# Substitutions in a minibinder for NADPH-dependent 7-cyano-7-deazaguanine reductase

Our target is NADPH-dependent 7-cyano-7-deazaguanine reductase from Fibrobacterota.

Target sequence: MFYDNIRLLQEPGTKESLPKLEPIPSPMDNTGVVRIVFPEFTCVCPKTGYPDFGSIELYYQPDTSMVELKSWKLFLNAFRMIGTYHEEVTHFIFTHLCEQLSPTWAMVTGDFFPRGNVDTTVVFETPVQRPHGADTLLLRHTPHTRSYHG

Starting minibinder: GKEEIIRIILYVFWMLFGLADDDEDEEEAREAFKEFLNEFFSEENAEYLFDLFMDFREAQMNSSDHEEIYDKYDEAADALEELLNQ

Computed backbone of the complex, before any changes:
Amino acid sequence: MFYDNIRLLQEPGTKESLPKLEPIPSPMDNTGVVRIVFPEFTCVCPKTGYPDFGSIELYYQPDTSMVELKSWKLFLNAFRMIGTYHEEVTHFIFTHLCEQLSPTWAMVTGDFFPRGNVDTTVVFETPVQRPHGADTLLLRHTPHTRSYHG
Amino acid sequence: GKEEIIRIILYVFWMLFGLADDDEDEEEAREAFKEFLNEFFSEENAEYLFDLFMDFREAQMNSSDHEEIYDKYDEAADALEELLNQ
């Protein structure tokens, strides 16, 4: 079973071979806003070959379709061995979600953890007015940041 | 070569844990990964590598200290490379 799934995900190095997002019928009217966080995001620095770790957050208002969560997780996991710049991968994720789901509004953030004290946060958002609940949802959550336990 | 073996082990690690949705899936992935490591290493060395990769996974999932995530990855990857050189 696990080895069969590995074969389905074994086309590293190109974005055309990535797992497809699965749209499912939205059970909510077009007043809902959804936040999905993937804190285990990994891609590869194309210059050094070292992994870049980060967090991908999706905020969106579905029209007729929601993204099936396992397909979202599989899609994001497929970047773990793909060489890409932070801006490129965040943009690709954003455009691919918009192409597959046609949401009334979407925003994708990439928060990439520094190895050398430089944080990178990348944001892409559909160029439409935000739904009423979106600002409330954003104010409740901060981007992934370093916190101290002491 | 050694690079190909390292790449295969990383692919298996990422894929097994990328599919885990709950605690039962997580435990199943842990057992599968340990069994897979035994194909390349002694039981003692496979257990050592398994523990390092689980420490990395724990840090990636739960740590707010970004340096810890990279440190745990480097520790696991370095140990893997060192054992393949034996």
């Amino acid at each position: 079973m696990f080895y069969d799934n590995i074969r389905l995900l074994q086309e590293p190095g190109t974005k055309e071979s990535l797992p497809k997002l699965e749209p499912i019928p939205s059970p909510m009217d077009n007043t809902g806003v959804v936040r999905i966080v993937f804190p285990e995001f990994t891609c590869v620095c194309p210059k050094t070959g070292y992994p870049d770790f980060g967090s991908i957050e999706l905020y969106y208002q579905p029209d007729t379709s929601m993204v099936e969560l396992k397909s979202w997780k599989l899609f994001l996991n497929a970047f773990r061995m793909i060489g890409t710049y932070h801006e490129e991968v965040t943009h690709f994720i954003f455009t691919h979600l918009c192409e597959q789901l046609s949401p009334t509004w979407a925003m994708v953030t990439g928060d990439f953890f520094p190895r050398g004290n430089v944080d990178t946060t990348v944001v892409f958002e559909t160029p439409v007015q935000r739904p009423h609940g979106a600002d409330t949802l954003l104010l409740r959550h901060t981007p992934h940041t370093r916190s101290y336990h002491g | 070569g050694k690079e190909e073996i390292i790449r295969i082990i990383l692919y298996v690690f990422w894929m097994l844990f990328g599919l885990a949705d709950d605690d039962e899936d997580e435990e199943e992935a842990r057992e599968a990964f340990k069994e897979f490591l035994n194909e390349f290493f002694s039981e003692e060395n496979a257990e050592y590598l398994f523990d390092l990769f689980m420490d990395f996974r724990e840090a990636q999932m739960n740590s707010s200290d970004h340096e810890e995530i990279y440190d745990k990855y480097d520790e696991a990857a370095d140990a893997l490379e060192e054992l393949l050189n034996q």

Nothing here has been assayed: every structure and every effect on binding is a model's prediction.

## Gly18 to Trp and Tyr70 to Gln

We begin by changing binder Gly18 to Trp and Tyr70 to Gln, and get a large predicted loss. In the starting design, the backbone of Gly18 in helix 1 hydrogen-bonds to target Asn77, while Tyr70 in helix 4 lies against target Phe53, Phe113 and Arg115. The variant cannot be placed reliably, so crowding at 18 and a missing ring at 70 are only possible explanations. The starting design remains our template, the best design so far.

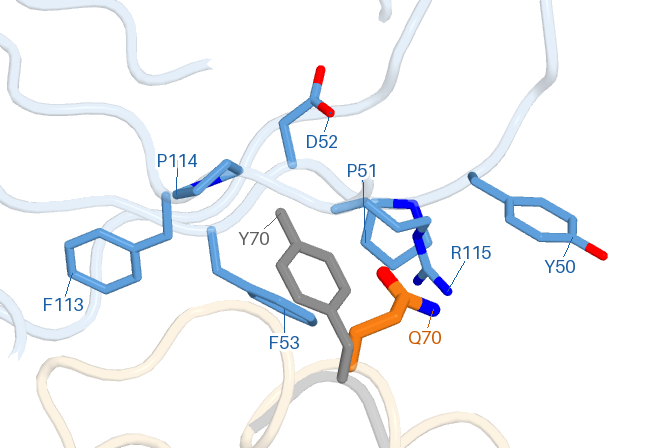
Tyr70 to Gln, laid onto the earlier pose, with the old side chain gray, the new one orange, and target residues including Phe53, Phe113 and Arg115 blue. In every panel, a dashed line is a polar contact in that particular model; the text goes by what most predictions agree on, which may be fewer bonds.

## Ala32 to Ile and Gln60 to Phe

Ala32 to Ile with Gln60 to Phe is predicted to stabilize the complex. In helix 3, Gln60 hydrogen-bonds to target Thr42 and the Glu40 backbone. Phe60 instead rests against target Glu40, Phe53 and Arg146, with a backbone hydrogen bond to that arginine. Burying a ring may outweigh the polar links lost here and at binder Tyr70 and Asp74. Position 32 has no steady target contact either way, but we cannot exclude a contribution. Both substitutions enter the template.

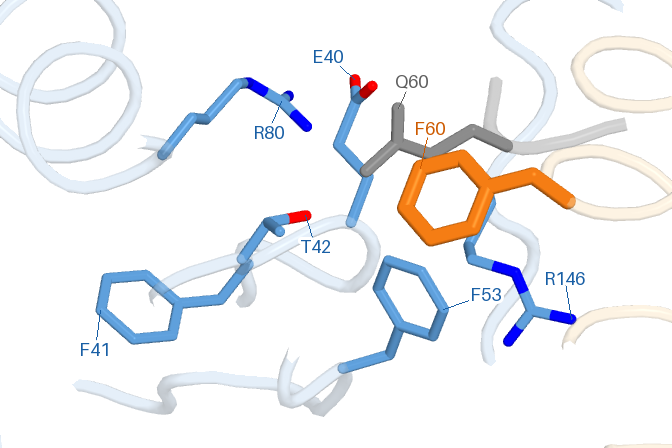
Gln60 to Phe, beside target Glu40, Thr42, Phe53 and Arg146.

## Trp14 to Phe

Now take Trp14 to Phe, in helix 1. The design ranks lower. Both rings touch target Thr42, Phe53 and Arg80, and Phe14 even adds a backbone hydrogen bond to Arg80, so the contacts do not explain the loss. Perhaps the smaller ring fits less snugly in this particular template. We keep Trp14.

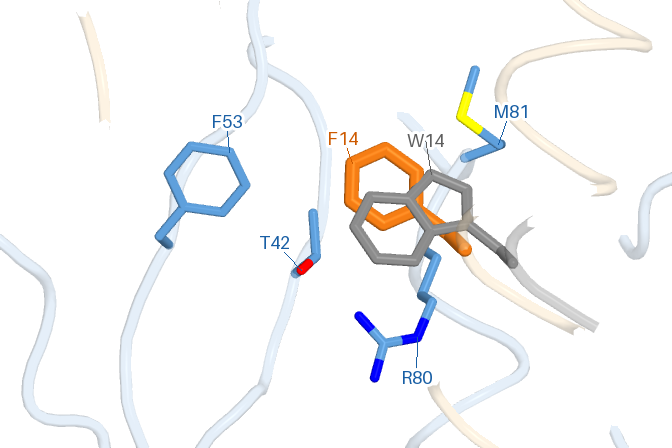
Trp14 to Phe, with target Thr42, Phe53, Arg80 and Met81.

## Arg7 to Glu and Phe60 to Ile

Pairing Arg7 to Glu with Phe60 to Ile gives a predicted loss. Binder position 7 only grazes the target in either form. Ile60 still meets target Glu40 but no longer reaches Phe53 or Arg146, which suggests that a short, branched side chain cannot span this patch as a ring does. The charge reversal at 7 may also matter.

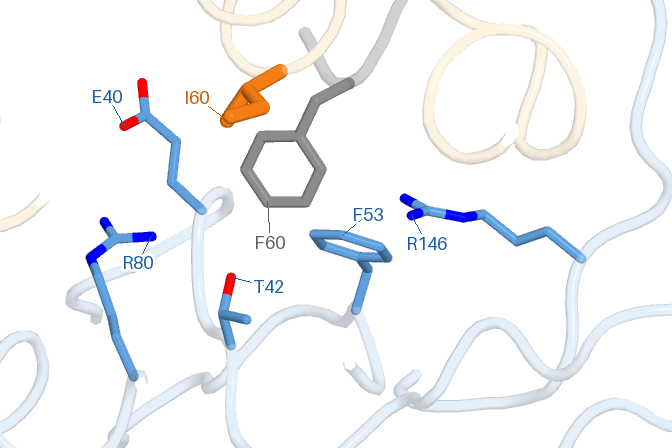
Phe60 to Ile, near target Glu40, Phe53 and Arg146.

## Phe56 to Tyr

With Phe56 to Tyr, the design is far less likely to bind, by the model. In the template, this helix 3 ring sits against target Phe53; the variant has no dependable placement. Notice that we have added only a hydroxyl. A plausible reading is that it lands in a tight, nonpolar space without a hydrogen-bonding partner.

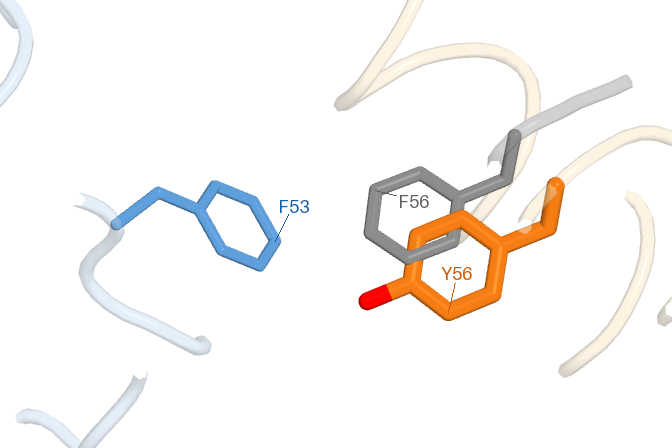
Phe56 to Tyr, next to target Phe53.

## Gly18 to Gln and Asp78 to Ile

This step combines Gly18 to Gln with Asp78 to Ile and is predicted to destabilize the complex. Like the glycine, Gln18 hydrogen-bonds to target Asn77, and it adds packing against Leu74 and Asn77. Binder position 78 makes no lasting target contact. The contacts leave the loss unexplained, though bulk at 18 or an exposed hydrophobic group on helix 4 could be costly.

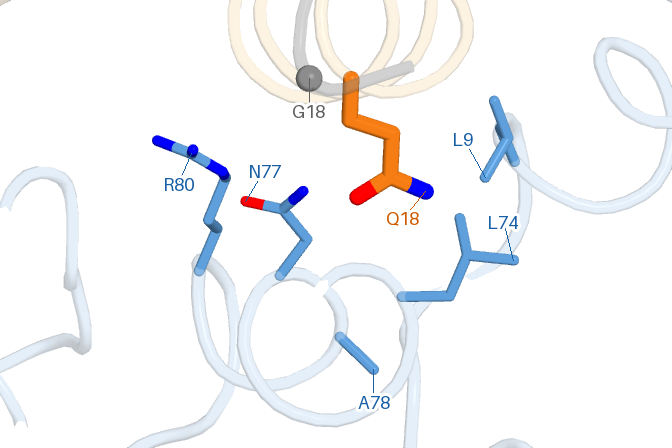
Gly18 to Gln, among target Leu74, Asn77 and Arg80.

## Ile6 to Met and Ile69 to Tyr

Next come Ile6 to Met and Ile69 to Tyr, and the pair ranks lower. Binder position 6 stays off the interface. Ile69, in helix 4, touches target Phe53 and Phe113, whereas Tyr69 gives up Phe113 and hydrogen-bonds to target Arg146. Nearby, binder His66 and Tyr70 lose some packing, so the larger ring may be nudging its helix out of place.

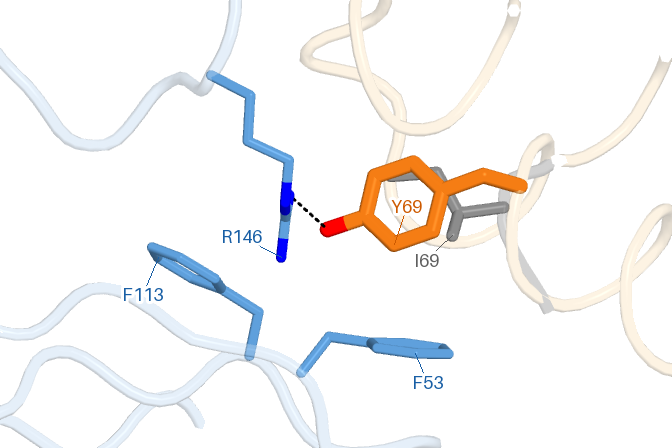
Ile69 to Tyr, with target Phe53, Phe113 and Arg146.

## Asp22 to Thr

Asp22 to Thr leaves the ranking essentially unchanged. The aspartate, in the loop after helix 1, just brushes target Tyr148, and the threonine has no steady partner. Binder Leu19 picks up contact with target Asn77 to no clear benefit. The charge at 22 seems dispensable, but the template stays as it is.

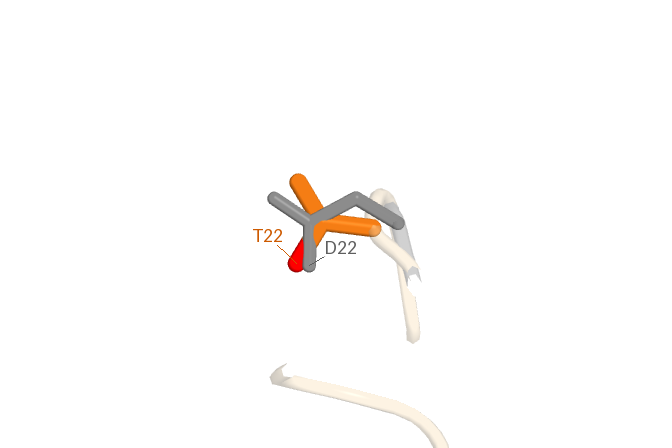
Asp22 to Thr, with the old binder laid onto the new pose and no target residue close enough to draw.

## Trp14 to Ser and Gly18 to Gln

A predicted loss follows Trp14 to Ser with Gly18 to Gln. Ser14 hydrogen-bonds to target Asn77 and Arg80 but gives up the ring's contacts with Thr42 and Phe53. The binder shifts, Gln18 now meets target Phe38 and Lys73, and the salt bridge from binder Asp21 to that lysine breaks. The new hydrogen bonds apparently fail to repay these losses.

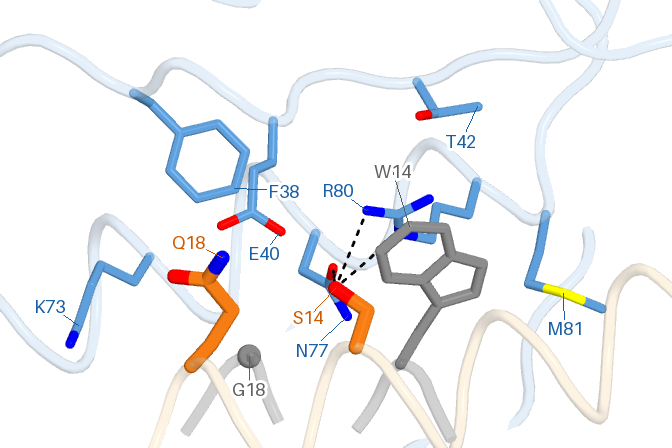
Trp14 to Ser and Gly18 to Gln, with target Phe38, Thr42, Lys73, Asn77 and Arg80.

## Trp14 to Gln and Arg57 to Tyr

What about Trp14 to Gln with Arg57 to Tyr? It ranks far lower, and the model finds no trustworthy arrangement. In the template, Arg57 only skims target Tyr148, while Trp14 lies against target Thr42, Phe53 and Arg80. That makes the missing ring the likelier cause, although this step cannot separate the two.

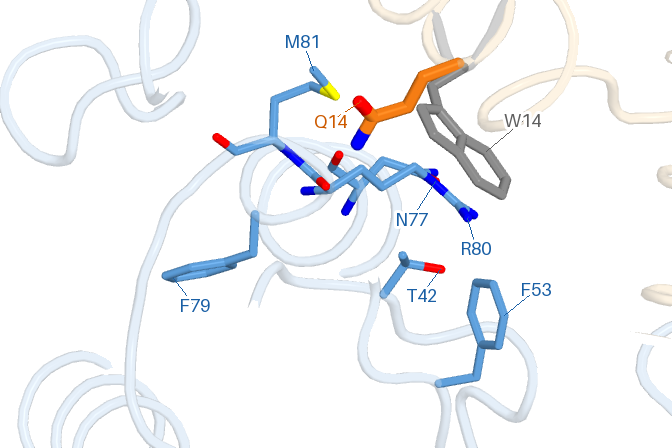
Trp14 to Gln, laid onto the earlier pose near target Thr42, Phe53 and Arg80.

## Ala77 to Pro

Changing binder Ala77 to Pro is predicted to destabilize the complex severely. The alanine has no steady target contact, and the variant's placement is uncertain. Proline lacks the backbone amide hydrogen that a helix relies on, so it probably distorts helix 4, which presents Tyr70 and Tyr73 to the target.

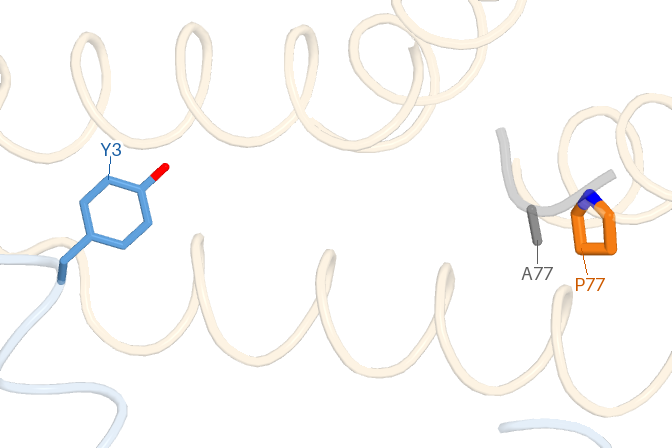
Ala77 to Pro, with target Tyr3.

## Ile69 to Met and Glu81 to Met

Ile69 to Met and Glu81 to Met, both in helix 4, make the design less likely to bind, by the model. Met69 keeps target Phe53 and Phe113 as neighbors, and binder position 81 remains outside the interface. Yet the binder moves: its Asp74 regains a salt bridge to target Arg115, while its Leu10 and His66 slip off target Met81 and Pro114. Compact isoleucine may seat the helix better than flexible methionine.

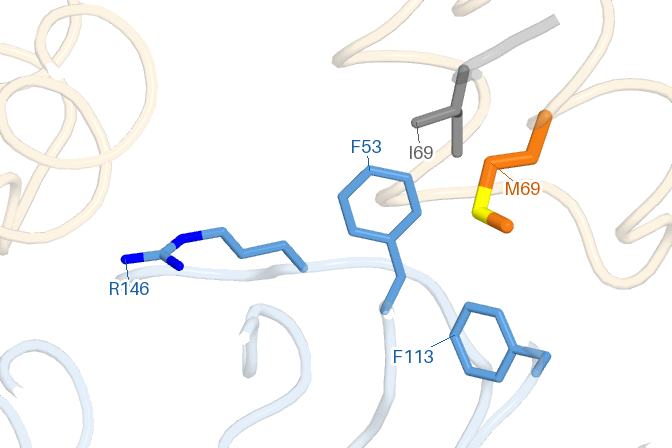
Ile69 to Met, beside target Phe53, Phe113 and Arg146.

## Tyr11 to Asp

In helix 1, Tyr11 to Asp brings a predicted gain. The tyrosine leans on target Met81. Aspartate keeps that contact, adds target Pro12 and forms a salt bridge with target Arg80. Backbone hydrogen bonds also rearrange: target Asn77 switches from binder Gly18 to Trp14, and binder Leu19 bonds to target Lys73. This substitution stands alone, so it earns the credit, probably through charge pairing. Asp11 joins the template.

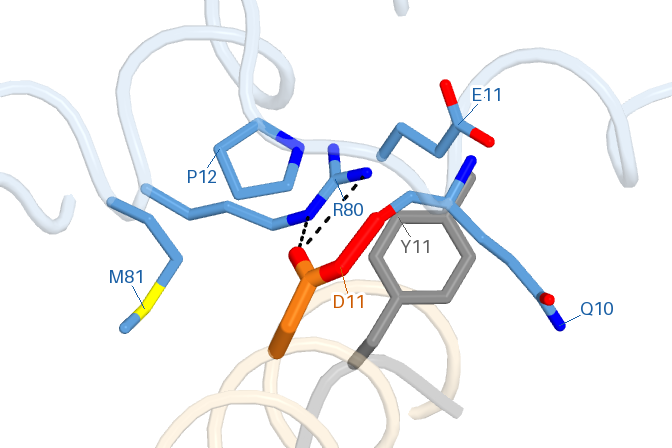
Tyr11 to Asp, with target Pro12, Arg80 and Met81.

## Asp11 to Glu and Leu16 to Met

For Asp11 to Glu with Leu16 to Met, we see a large predicted loss. Glu11 still touches target Met81 but loses Pro12 and the Arg80 salt bridge. Met16 trades leucine's packing and backbone hydrogen bond with target Tyr3 for contact with Phe2 and Ile6. Either could be responsible, but keeping a charge evidently does not guarantee its salt bridge when the side chain lengthens.

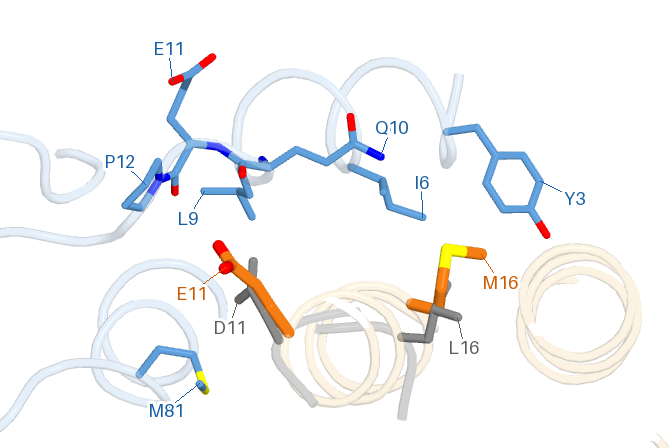
Asp11 to Glu and Leu16 to Met, near target Tyr3, Ile6, Pro12 and Met81.

## Met61 to Arg and Ser64 to Asp

Met61 to Arg together with Ser64 to Asp ranks higher. Position 61, in helix 3, makes only glancing contact with target Glu40 before and after, and position 64, in the following loop, has no steady partner. The binder shifts, but direct contacts do not account for the gain. Charged residues may simply suit these peripheral sites. We carry both forward.

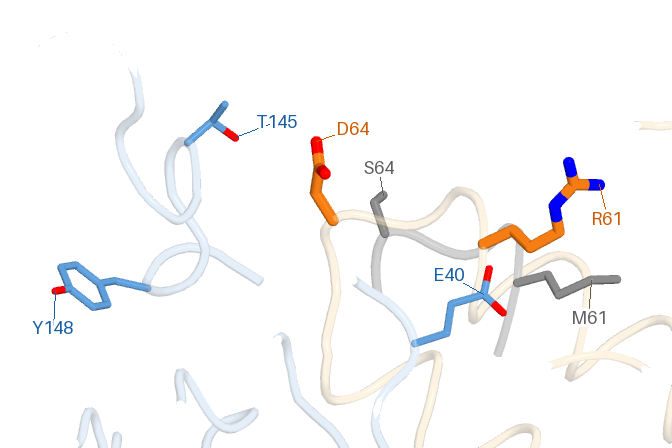
Met61 to Arg and Ser64 to Asp, with target Glu40, Thr145 and Tyr148.

## Asp11 to Lys and Leu19 to Gln

Asp11 to Lys plus Leu19 to Gln is predicted to destabilize the complex greatly. Lys11 loses the salt bridge to target Arg80, and like charges may now repel. Leu19 nestles against target Leu74 and Asn77 with a backbone hydrogen bond to Lys73; polar Gln19 has just a backbone hydrogen bond to target Lys70. Charge pairing and hydrophobic packing go together here, so we cannot divide the blame.

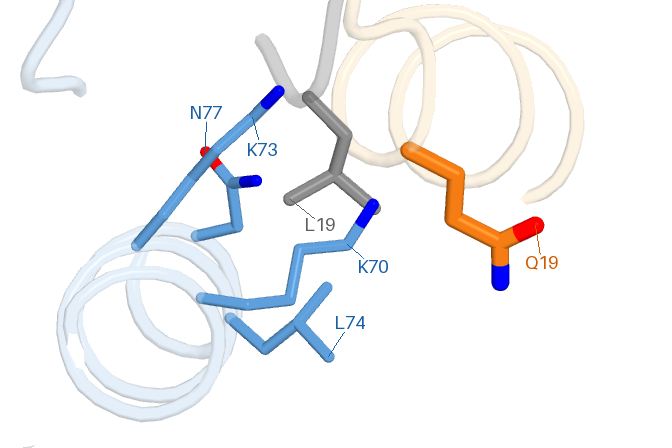
Leu19 to Gln, among target Lys70, Lys73, Leu74 and Asn77.

## Phe17 to Asn and Tyr73 to Val

After Phe17 to Asn and Tyr73 to Val, the model finds binding far less likely and cannot settle on a placement. In the template, Tyr73 covers target Tyr50, Pro51 and Phe53, a surface valine is probably too small to span. Phe17 hardly reaches target Glu40, but it may support the binder's own core in a way polar asparagine cannot.

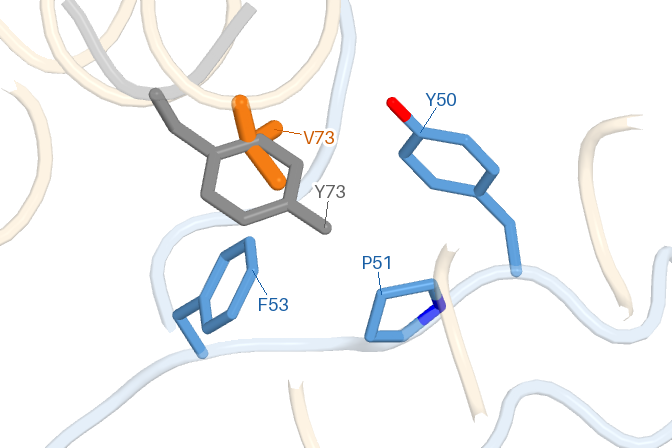
Tyr73 to Val, with target Tyr50, Pro51 and Phe53.

## Trp14 to Val and Arg57 to His

The design with Trp14 to Val and Arg57 to His ranks far lower. Val14 retains target Arg80 but loses Thr42, Phe53 and the backbone hydrogen bond to Asn77. His57 drops the salt bridge that Arg57 makes with target Glu40 in this template. The binder shifts and its Arg61 takes over that bridge, which hints, without proving it, that the ring is the harder thing to replace.

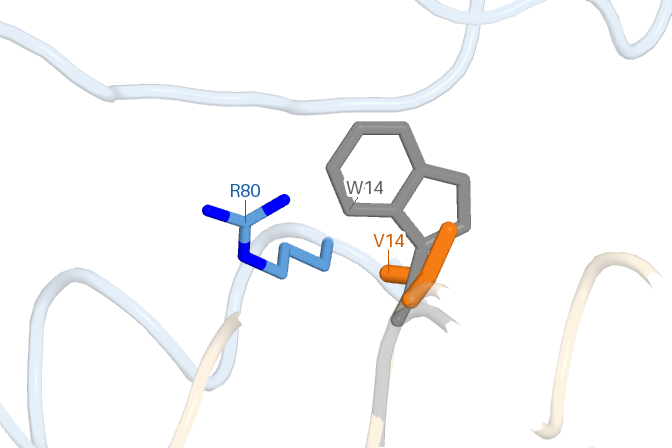
Trp14 to Val beside target Arg80, with the old binder laid onto the new pose.

## Trp14 to Phe

We return to Trp14 to Phe, and on this template it yields a predicted gain, so we keep it. Phe14 preserves the contacts with target Thr42, Phe53 and Arg80 and the backbone hydrogen bond to Asn77. Elsewhere, binder Leu16 gains packing with target Tyr3, and binder Tyr73 leaves target Phe53. These contacts do not clearly explain why the earlier outcome reverses. The template has since acquired Asp11, Arg61 and Asp64 and has moved, so the preferred ring size seems to depend on its surroundings.

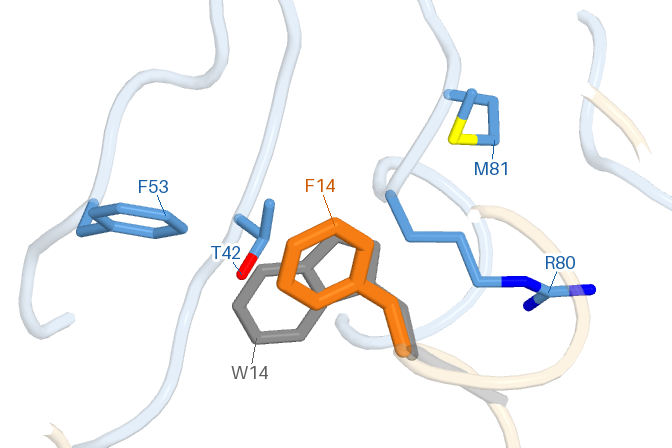
Trp14 to Phe near target Thr42, Phe53, Arg80 and Met81, with the old binder laid onto the new pose.

## The final design and what this target wants

The best design overall carries Tyr11 to Asp, Trp14 to Phe, Ala32 to Ile, Gln60 to Phe, Met61 to Arg and Ser64 to Asp. It ranks far higher than the start, and its interface is predicted with confidence.

Final sequence: GKEEIIRIILDVFFMLFGLADDDEDEEEAREIFKEFLNEFFSEENAEYLFDLFMDFREAFRNSDDHEEIYDKYDEAADALEELLNQ

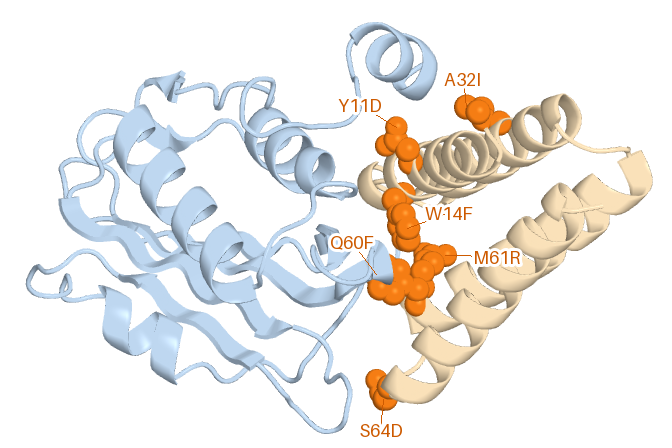
The whole final complex, with the target pale blue, the binder pale orange and side chains that differ from the start as orange spheres.

The predictions favor a cluster of aromatic rings around target Phe53, supplied by binder Phe14, Phe56, Phe60 and Tyr70. At 14, the choice between Phe and Trp depends on the template. Helix 4 extends the cluster, with its Ile69 against target Phe113 and its Tyr73 over target Tyr50 and Pro51.

Around those rings, the predictions favor matched charges. The clearest case is a short acid at binder position 11 facing target Arg80. Binder Asp21 and Arg57 also pair with target Lys73 and Glu40, though neither is tested alone. Leucine appears to suit binder position 16, against target Tyr3, and position 19, against target Ile6 and Leu74.

Single substitutions argue against a hydroxyl on the binder's ring at 56 and a proline at 77. Paired substitutions argue, less decisively, against removing rings at 14, 17, 60, 70 or 73, enlarging Gly18, replacing Ile69 with Tyr or Met, and lengthening Asp11 or reversing its charge. Overall, the model prefers intact helices that present well-fitted rings, with complementary charges at their edges.